The site on this target, a protein annotated as an Rpn family recombination-promoting nuclease/putative transposase from Megasphaera, poses a problem of mixed chemistry. Its helices present valines and leucines among lysines, arginines and acidic residues. A binder has to cover the nonpolar surface while leaving the nearby charges with water or a suitable partner. The binder here is a 115-residue nanobody (VHH). All structures and outcomes below come from prediction, not from measurement.

Target sequence, possibly one domain of the protein: MSDPVMKEVVNAEMAFTEDEIMRRQYAQREKALRDYRSDMAEARREGEQKGRREGEQKGRREGEQKGRREEKVSIAVNMLRLGIDVSHITAATGLSIADVELLKAKLT

Starting nanobody: QLQLVESGGGLVQAGGSMRLSCAASRNPSLYITGWHRQAPGKQRELVAKILLGFTDYADSVKGRFTISRDNTKNTVYLQMNSLKVEDTAVYYCAADNPFSPDLYWGQGTQVTVSS

Predicted structure:
């Protein structure tokens, strides 16, 4: 139904109805996006957890730890090459200060 | 224990190219792996090294030599281009653990560059 309140006759009606529809559609879309992101985050956590467990029946804790350490070392090497100091590298990678200092010494 | 076996050395004319290979007995990905060389009467010197994609070269070989790694074969390569007589040496593969004193060497392979 048209409502000629503060807006143009047709535009006010459509803007008022459109405004309510737009707000509801936006809210529904935002909820759907939040729900999707939450579902994807949960599925990712579950998939990562399952993959870890299933890989661990055979794939050993040592193999996964080696892979994670390789990534940390790779990041640390890149940061050392960029001249980033040891404290930032330890914070970014989780490697100990001692390990980063050893790595730096061997790479220079 | 990590075993390293070099191959690919031999005789080559100056200006030529040669590729050395270093096969590791297991995955050397967390080792600084690379090539050193020792010419007669000289000290062994680093030529090139690689760790997880990071590479570094001696100044004397920059632009001519390329180190690379094939993780599926646990093998490190040294591609040597524009070879010079002064590149003549025994080339050794090495694997150096950055977090421990572990250091492993191959047997060496002779590279002879004739003029």

Numbering is sequential along each chain and follows no antibody scheme. In the starting model, the nanobody's CDR1 loop meets target Glu70, Val73 and Lys106. CDR2 lies along the target's helical surface from Glu70 to Arg81, and CDR3 reaches target Val73, Asp99, Leu103 and Lys106. Each trial is built on and compared with the reference, meaning the best design so far.

Trial 1 makes S29K in CDR1, where binder Ser29 forms a hydrogen bond with target Glu70. The predicted consequence for complex formation is a large loss. The variant has no reliable pose, so its contacts cannot be read. Lysine near glutamate looks attractive on charge alone, but a long, flexible side chain may be unable to reproduce a hydrogen bond made at serine's short reach.

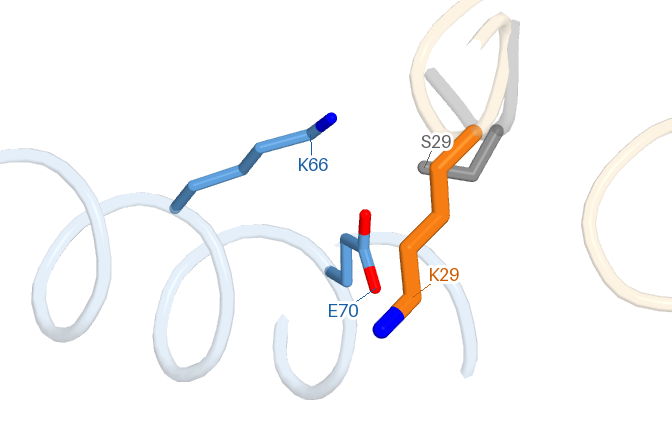
S29K laid onto the reference pose near target Lys66 and Glu70, with the old side chain gray, the new one orange and target residues blue. Dashes in these pictures mark polar contacts in a single prediction; some don't hold up in repeat predictions, and the text doesn't count them.

Trial 2 makes F99D in CDR3. Binder Phe99 rests against target Val73, Asp99 and Leu103. In silico, the variant's affinity falls far below that of the reference, and no convincing complex emerges. The substitution probably costs twice, removing a ring that covers nonpolar surface and bringing a negative charge close to the target's own aspartate.

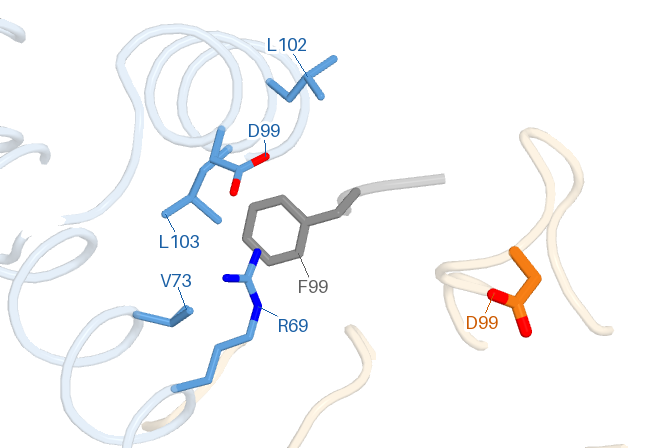
F99D laid onto the reference pose, with target Arg69, Val73, Asp99, Leu102 and Leu103.

Trial 3 combines T33V in CDR1 with S100T in CDR3. Binder Thr33 has no consistent contact with the target, and binder Ser100 only grazes target Lys106. When the pair is introduced, the modelled complex is tighter, and this variant becomes the reference. Neither new residue touches the target steadily, so the contacts do not explain the gain. An effect on loop shape is possible, but neither substitution can be credited alone.

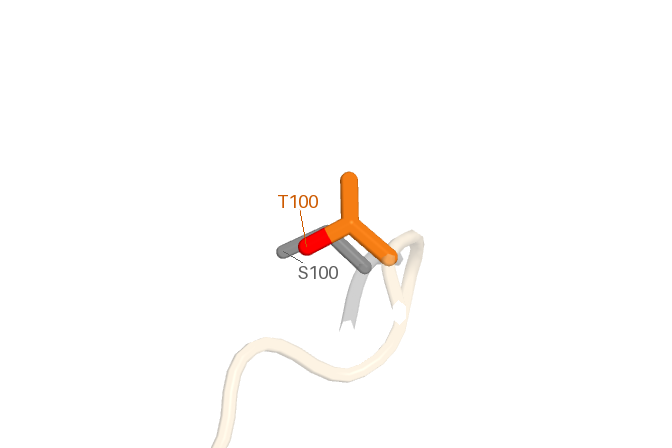
S100T, with no target residue close enough to be drawn.

Trial 4 pairs P28F with S29T in CDR1. Binder Pro28 has no regular partner on the target, while its neighbor Ser29 bonds to target Glu70. The variant is predicted to bind far less strongly, and its placement is uncertain. Threonine keeps a hydroxyl, but its extra methyl could disturb the bond geometry. Exchanging a rigid proline for a bulky aromatic could equally reshape the loop.

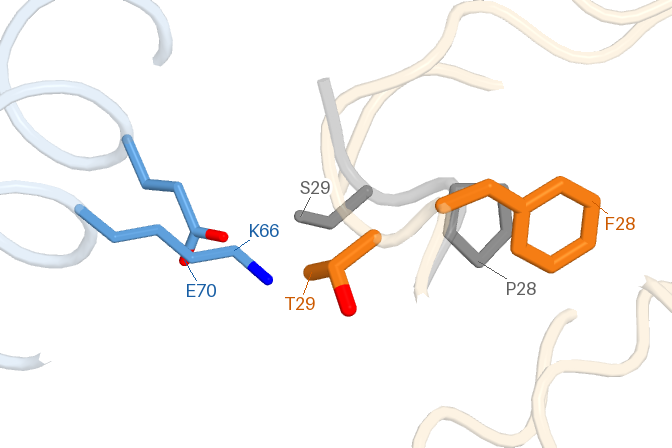
S29T and P28F laid onto the reference pose, beside target Lys66 and Glu70.

Trial 5 makes S29D and D96E. Binder Ser29 is the partner of target Glu70, and binder Asp96 in CDR3 lies against target Lys106 and forms a salt bridge with it. Placed in the reference, the pair shifts predicted binding sharply for the worse. No dependable pose results. Aspartate at position 29 may repel the target glutamate, and the longer acid at 96 may misalign the salt bridge. The trial cannot separate these effects.

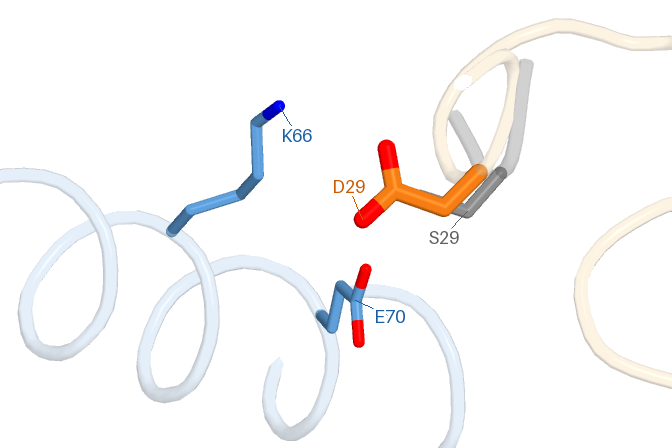
S29D with target Lys66 and Glu70.

Trial 6 makes F54I in CDR2, where binder Phe54 lies against target Val77 and Arg81. The short version of the prediction: likely worse binding. Isoleucine still reaches both residues, so the difference seems to lie in the quality of the packing. A flat ring can cover a valine and lie along an arginine in a way that a smaller, branched side chain may not.

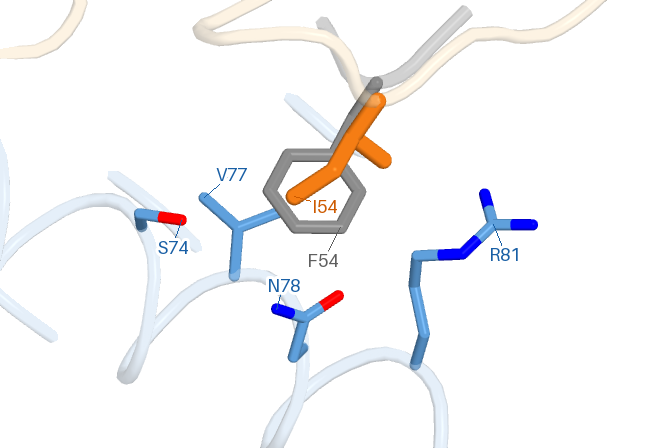
F54I with target Ser74, Val77, Asn78 and Arg81.

Trial 7 makes P98Y in CDR3. Binder Pro98 sits against target Leu103 and Lys106. The computed effect on complex formation is a large loss, with no trustworthy arrangement of the two chains. Tyrosine is much larger than proline and may simply not fit between the loop and the target helix.

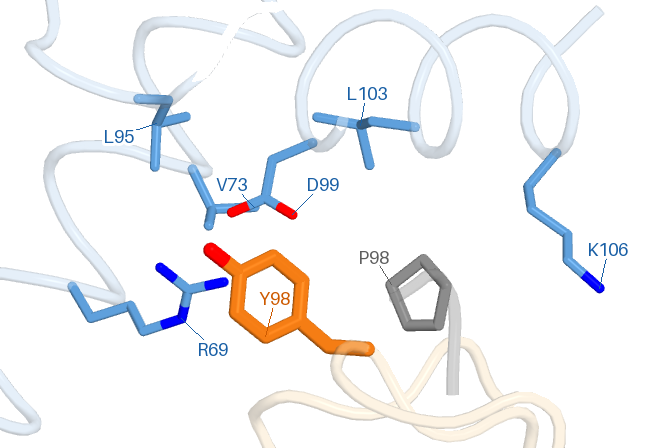
P98Y laid onto the reference pose, with target Arg69, Val73, Leu95, Asp99, Leu103 and Lys106.

Trial 8 combines N27H with D96E. Binder Asn27 in CDR1 brushes target Lys66, and binder Asp96 holds the salt bridge to target Lys106. In silico, affinity declines steeply relative to the reference, and the new contacts cannot be assigned. Both variants carrying D96E have now fared badly, which suggests that the length of this acid matters as well as its charge. Each has a second substitution, however, so the case remains circumstantial.

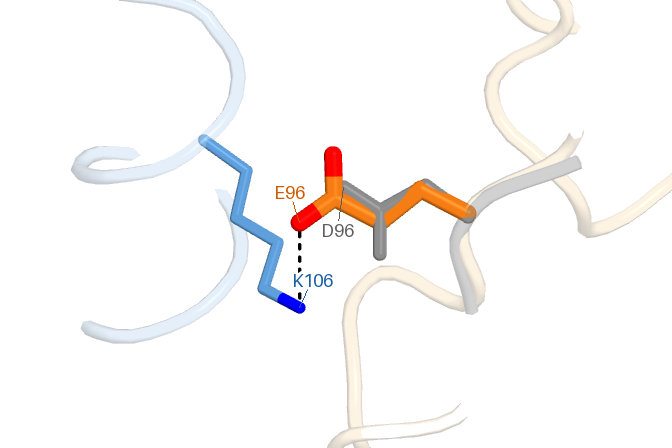
D96E with target Lys106.

Trial 9 joins K49E to P98Y. Binder Lys49 in CDR2 donates a hydrogen bond to the backbone of target Lys106, and binder Pro98 touches that same lysine and target Leu103. With both introduced, the predicted complex is far weaker and has no well-defined geometry. A glutamate carboxylate cannot donate the bond that lysine does, but P98Y is already very damaging alone, so this trial says little about K49E.

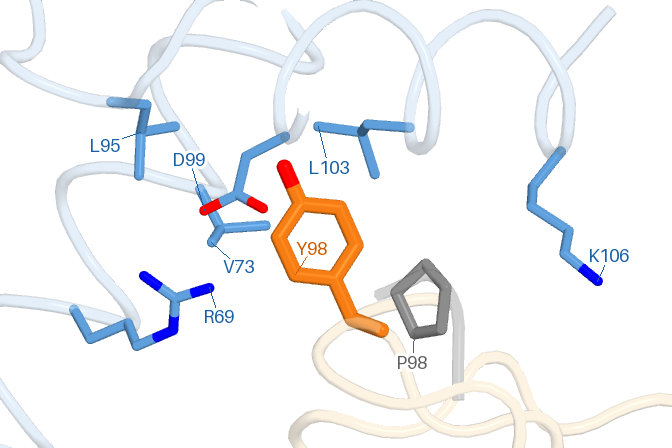
P98Y from the double variant laid onto the reference pose, with target Arg69, Val73, Leu95, Asp99, Leu103 and Lys106.

Trial 10 makes L51F in CDR2. Binder Leu51 is in only marginal contact with target Val73, Val77, Leu103 and Leu107. The variant is expected to bind about as strongly as the reference, and it is not carried forward. Phenylalanine packs against all of these residues, and binder Ile32 gains contact with target Leu107, while binder Phe99 loses the contact it makes in the reference with target Arg69. The changes may offset one another: filling more space need not improve an interface.

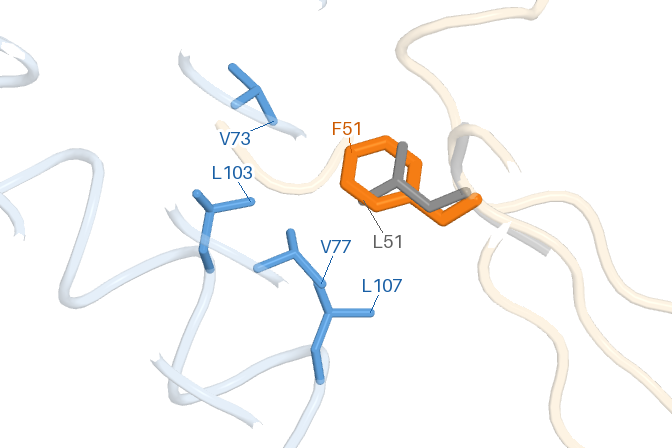
L51F with target Val73, Val77, Leu103 and Leu107.

Trial 11 makes L51M and F54N together. Binder Leu51 skims the target's nonpolar patch, and binder Phe54 covers target Val77 and Arg81. Placed in the reference, they shift modelled binding very unfavorably, leaving no credible pose. Methionine stays nonpolar, whereas asparagine is small and polar. Given the result for F54I, loss of the ring is the likelier cause, though a contribution from L51M cannot be excluded.

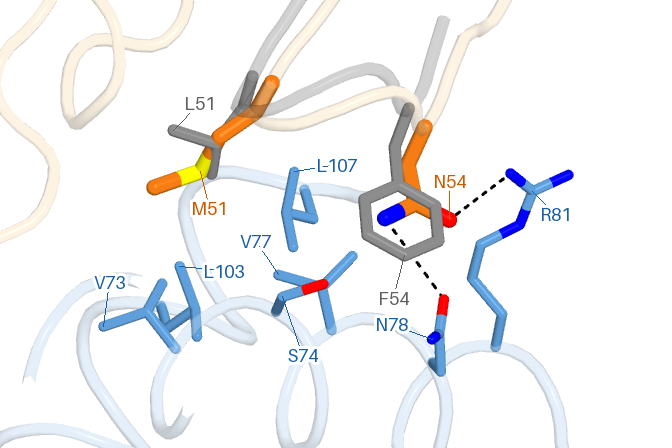
F54N and L51M with target Val73, Ser74, Val77, Asn78, Arg81, Leu103 and Leu107.

Trial 12 pairs T55E in CDR2 with F99N in CDR3. In the reference, binder Thr55 has no persistent target contact, while binder Phe99 lies against target Arg69, Val73, Asp99 and Leu103. The prediction in brief: likely much worse binding. The nanobody cannot be placed with confidence. As with F99D, a small polar group replaces the ring. Asparagine is neutral, which suggests that lost packing matters even without charge repulsion, although T55E may share the blame.

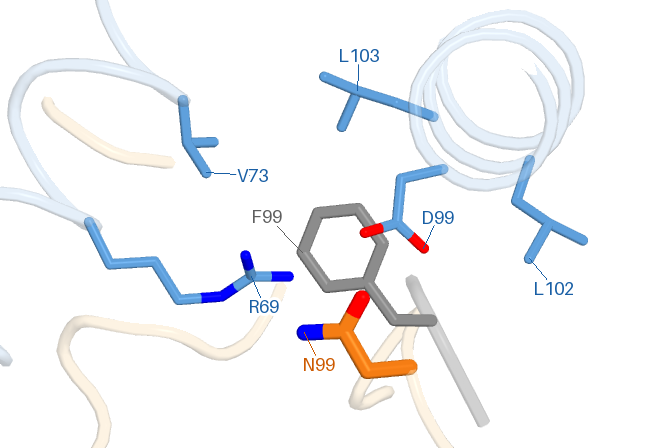
F99N laid onto the reference pose, with target Arg69, Val73, Asp99, Leu102 and Leu103.

Trial 13 combines I32F with L51F. Binder Ile32 in CDR1 leans on target Lys106, and binder Leu51 lightly touches the nonpolar patch. The predicted consequence for complex formation is a large loss. Binder Phe32 contacts target Leu103, Lys106 and Leu107, while binder Phe51 contacts target Val73, Val77 and Leu103. Since L51F alone makes little difference, the harm appears to come from I32F or from the combination. Two large rings over the same patch may crowd each other and displace the nanobody.

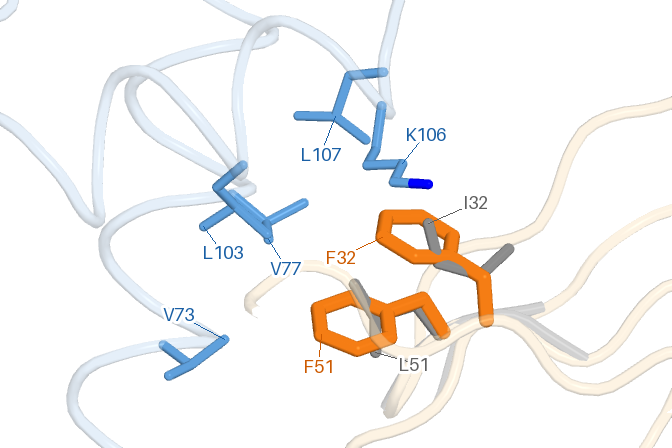
L51F and I32F, with the reference binder laid onto the new pose, beside target Val73, Val77, Leu103, Lys106 and Leu107.

Trial 14 makes F54L, replacing the binder ring that rests on target Val77 and Arg81. Computed affinity drops far below that of the reference. Leucine keeps both contacts, while binder Phe99 loses touch with target Arg69. Neither isoleucine nor leucine stands in for phenylalanine, so the ring's size or flatness probably matters beyond its hydrophobicity. The contacts do not clearly explain why leucine costs more.

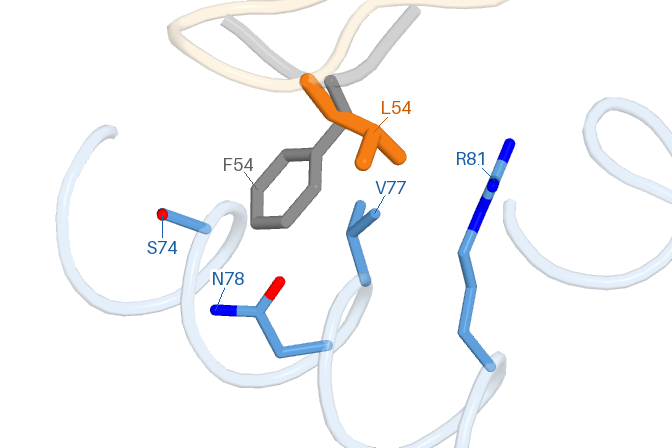
F54L with target Ser74, Val77, Asn78 and Arg81.

Trial 15 makes P98V, where binder Pro98 meets target Leu103 and Lys106. When valine is introduced, the modelled complex is tighter, and the variant becomes the reference. Binder Val98 touches only target Leu103, but other contacts rearrange. Binder Asn97 gains a backbone hydrogen bond to target Lys106, binder Lys49 moves its bond from the backbone of target Lys106 to that of Leu107, and binder Phe99 trades target Leu103 for Leu95. Valine may release proline's backbone constraint while remaining compact enough for a space that tyrosine seems to overfill.

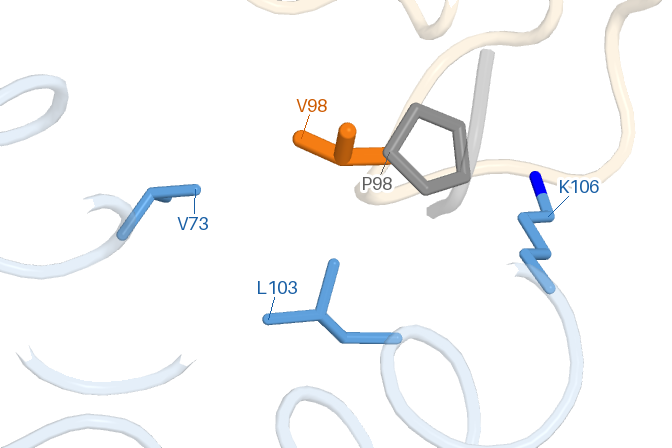
P98V with target Val73, Leu103 and Lys106.

Trial 16 makes K49T. Binder Lys49 now bonds to the backbone of target Leu107. According to the prediction, the variant probably binds less strongly. Threonine makes no lasting target contact, presumably because it is too short to span the gap. A backbone hydrogen bond appears between binder Thr55 and target Arg81, but apparently does not compensate.

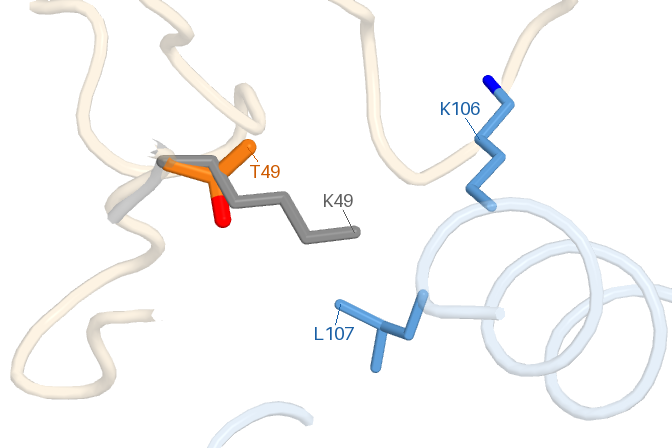
K49T with target Lys106 and Leu107.

Trial 17 makes L30K in CDR1, where binder Leu30 nestles against target Arg69, Glu70 and Val73. Placed in the reference, it shifts predicted binding strongly for the worse. The lysine finds no stable partner, despite the nearby glutamate, and binder Phe99 loses target Leu95. Leucine probably works by covering the valine and the hydrocarbon stems of the charged residues. A lysine there would be costly to bury and could be repelled by target Arg69.

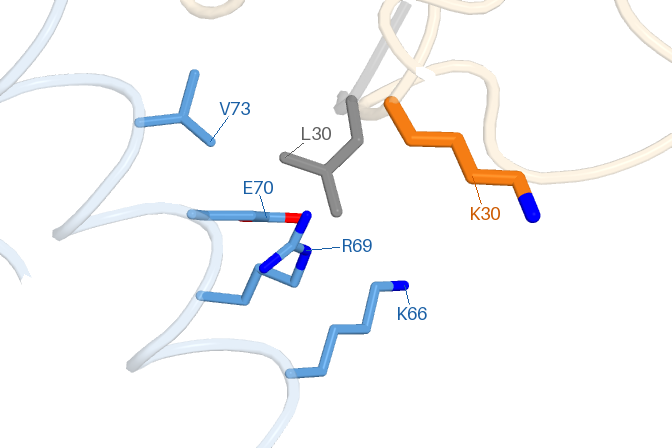
L30K with target Lys66, Arg69, Glu70 and Val73.

The best design overall is the variant from trial 15, which carries T33V, S100T and P98V. It is predicted to bind far better than the starting nanobody, although confidence in its modelled interface is only moderate.

Final sequence: QLQLVESGGGLVQAGGSMRLSCAASRNPSLYIVGWHRQAPGKQRELVAKILLGFTDYADSVKGRFTISRDNTKNTVYLQMNSLKVEDTAVYYCAADNVFTPDLYWGQGTQVTVSS

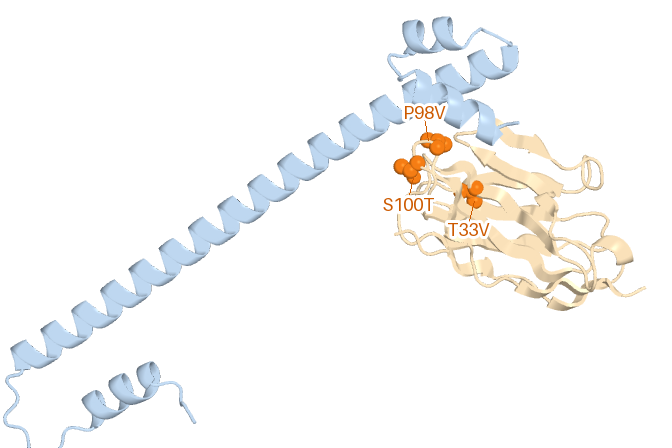
The whole final complex, with the target pale blue, the binder pale orange and the side chains changed by T33V, S100T and P98V as orange spheres.

The predictions favor a binder that covers the target's nonpolar surface with closely fitted side chains. Binder Leu30, Leu51 and Leu52 gather around target Val73, and binder Ile32 rests on target Lys106 and Leu107. Aromatic rings are preferred at binder position 54, over target Val77 and Arg81, and at binder position 99, against target Val73, Leu95 and Asp99. Binder position 98 is best served, among the residues tried, by a compact valine against target Leu103. Binder Val33 and Thr100 are supported only as a pair.

Around this core, the predictions favor polar groups of suitable reach: a short binder Ser29 for target Glu70, a long binder Lys49 for the backbone of target Leu107 and, less certainly, binder Asp96 for target Lys106. In the final model that lysine also takes backbone hydrogen bonds from binder Asn97 and Thr100. The changes to avoid in the binder are charges at 29, 30 or 99, loss of the ring at 54 or 99, a short side chain at 49, a large ring at 98, and rings at 32 and 51 together. At this site, shape and reach appear to count for more than an extra opposite charge or added bulk.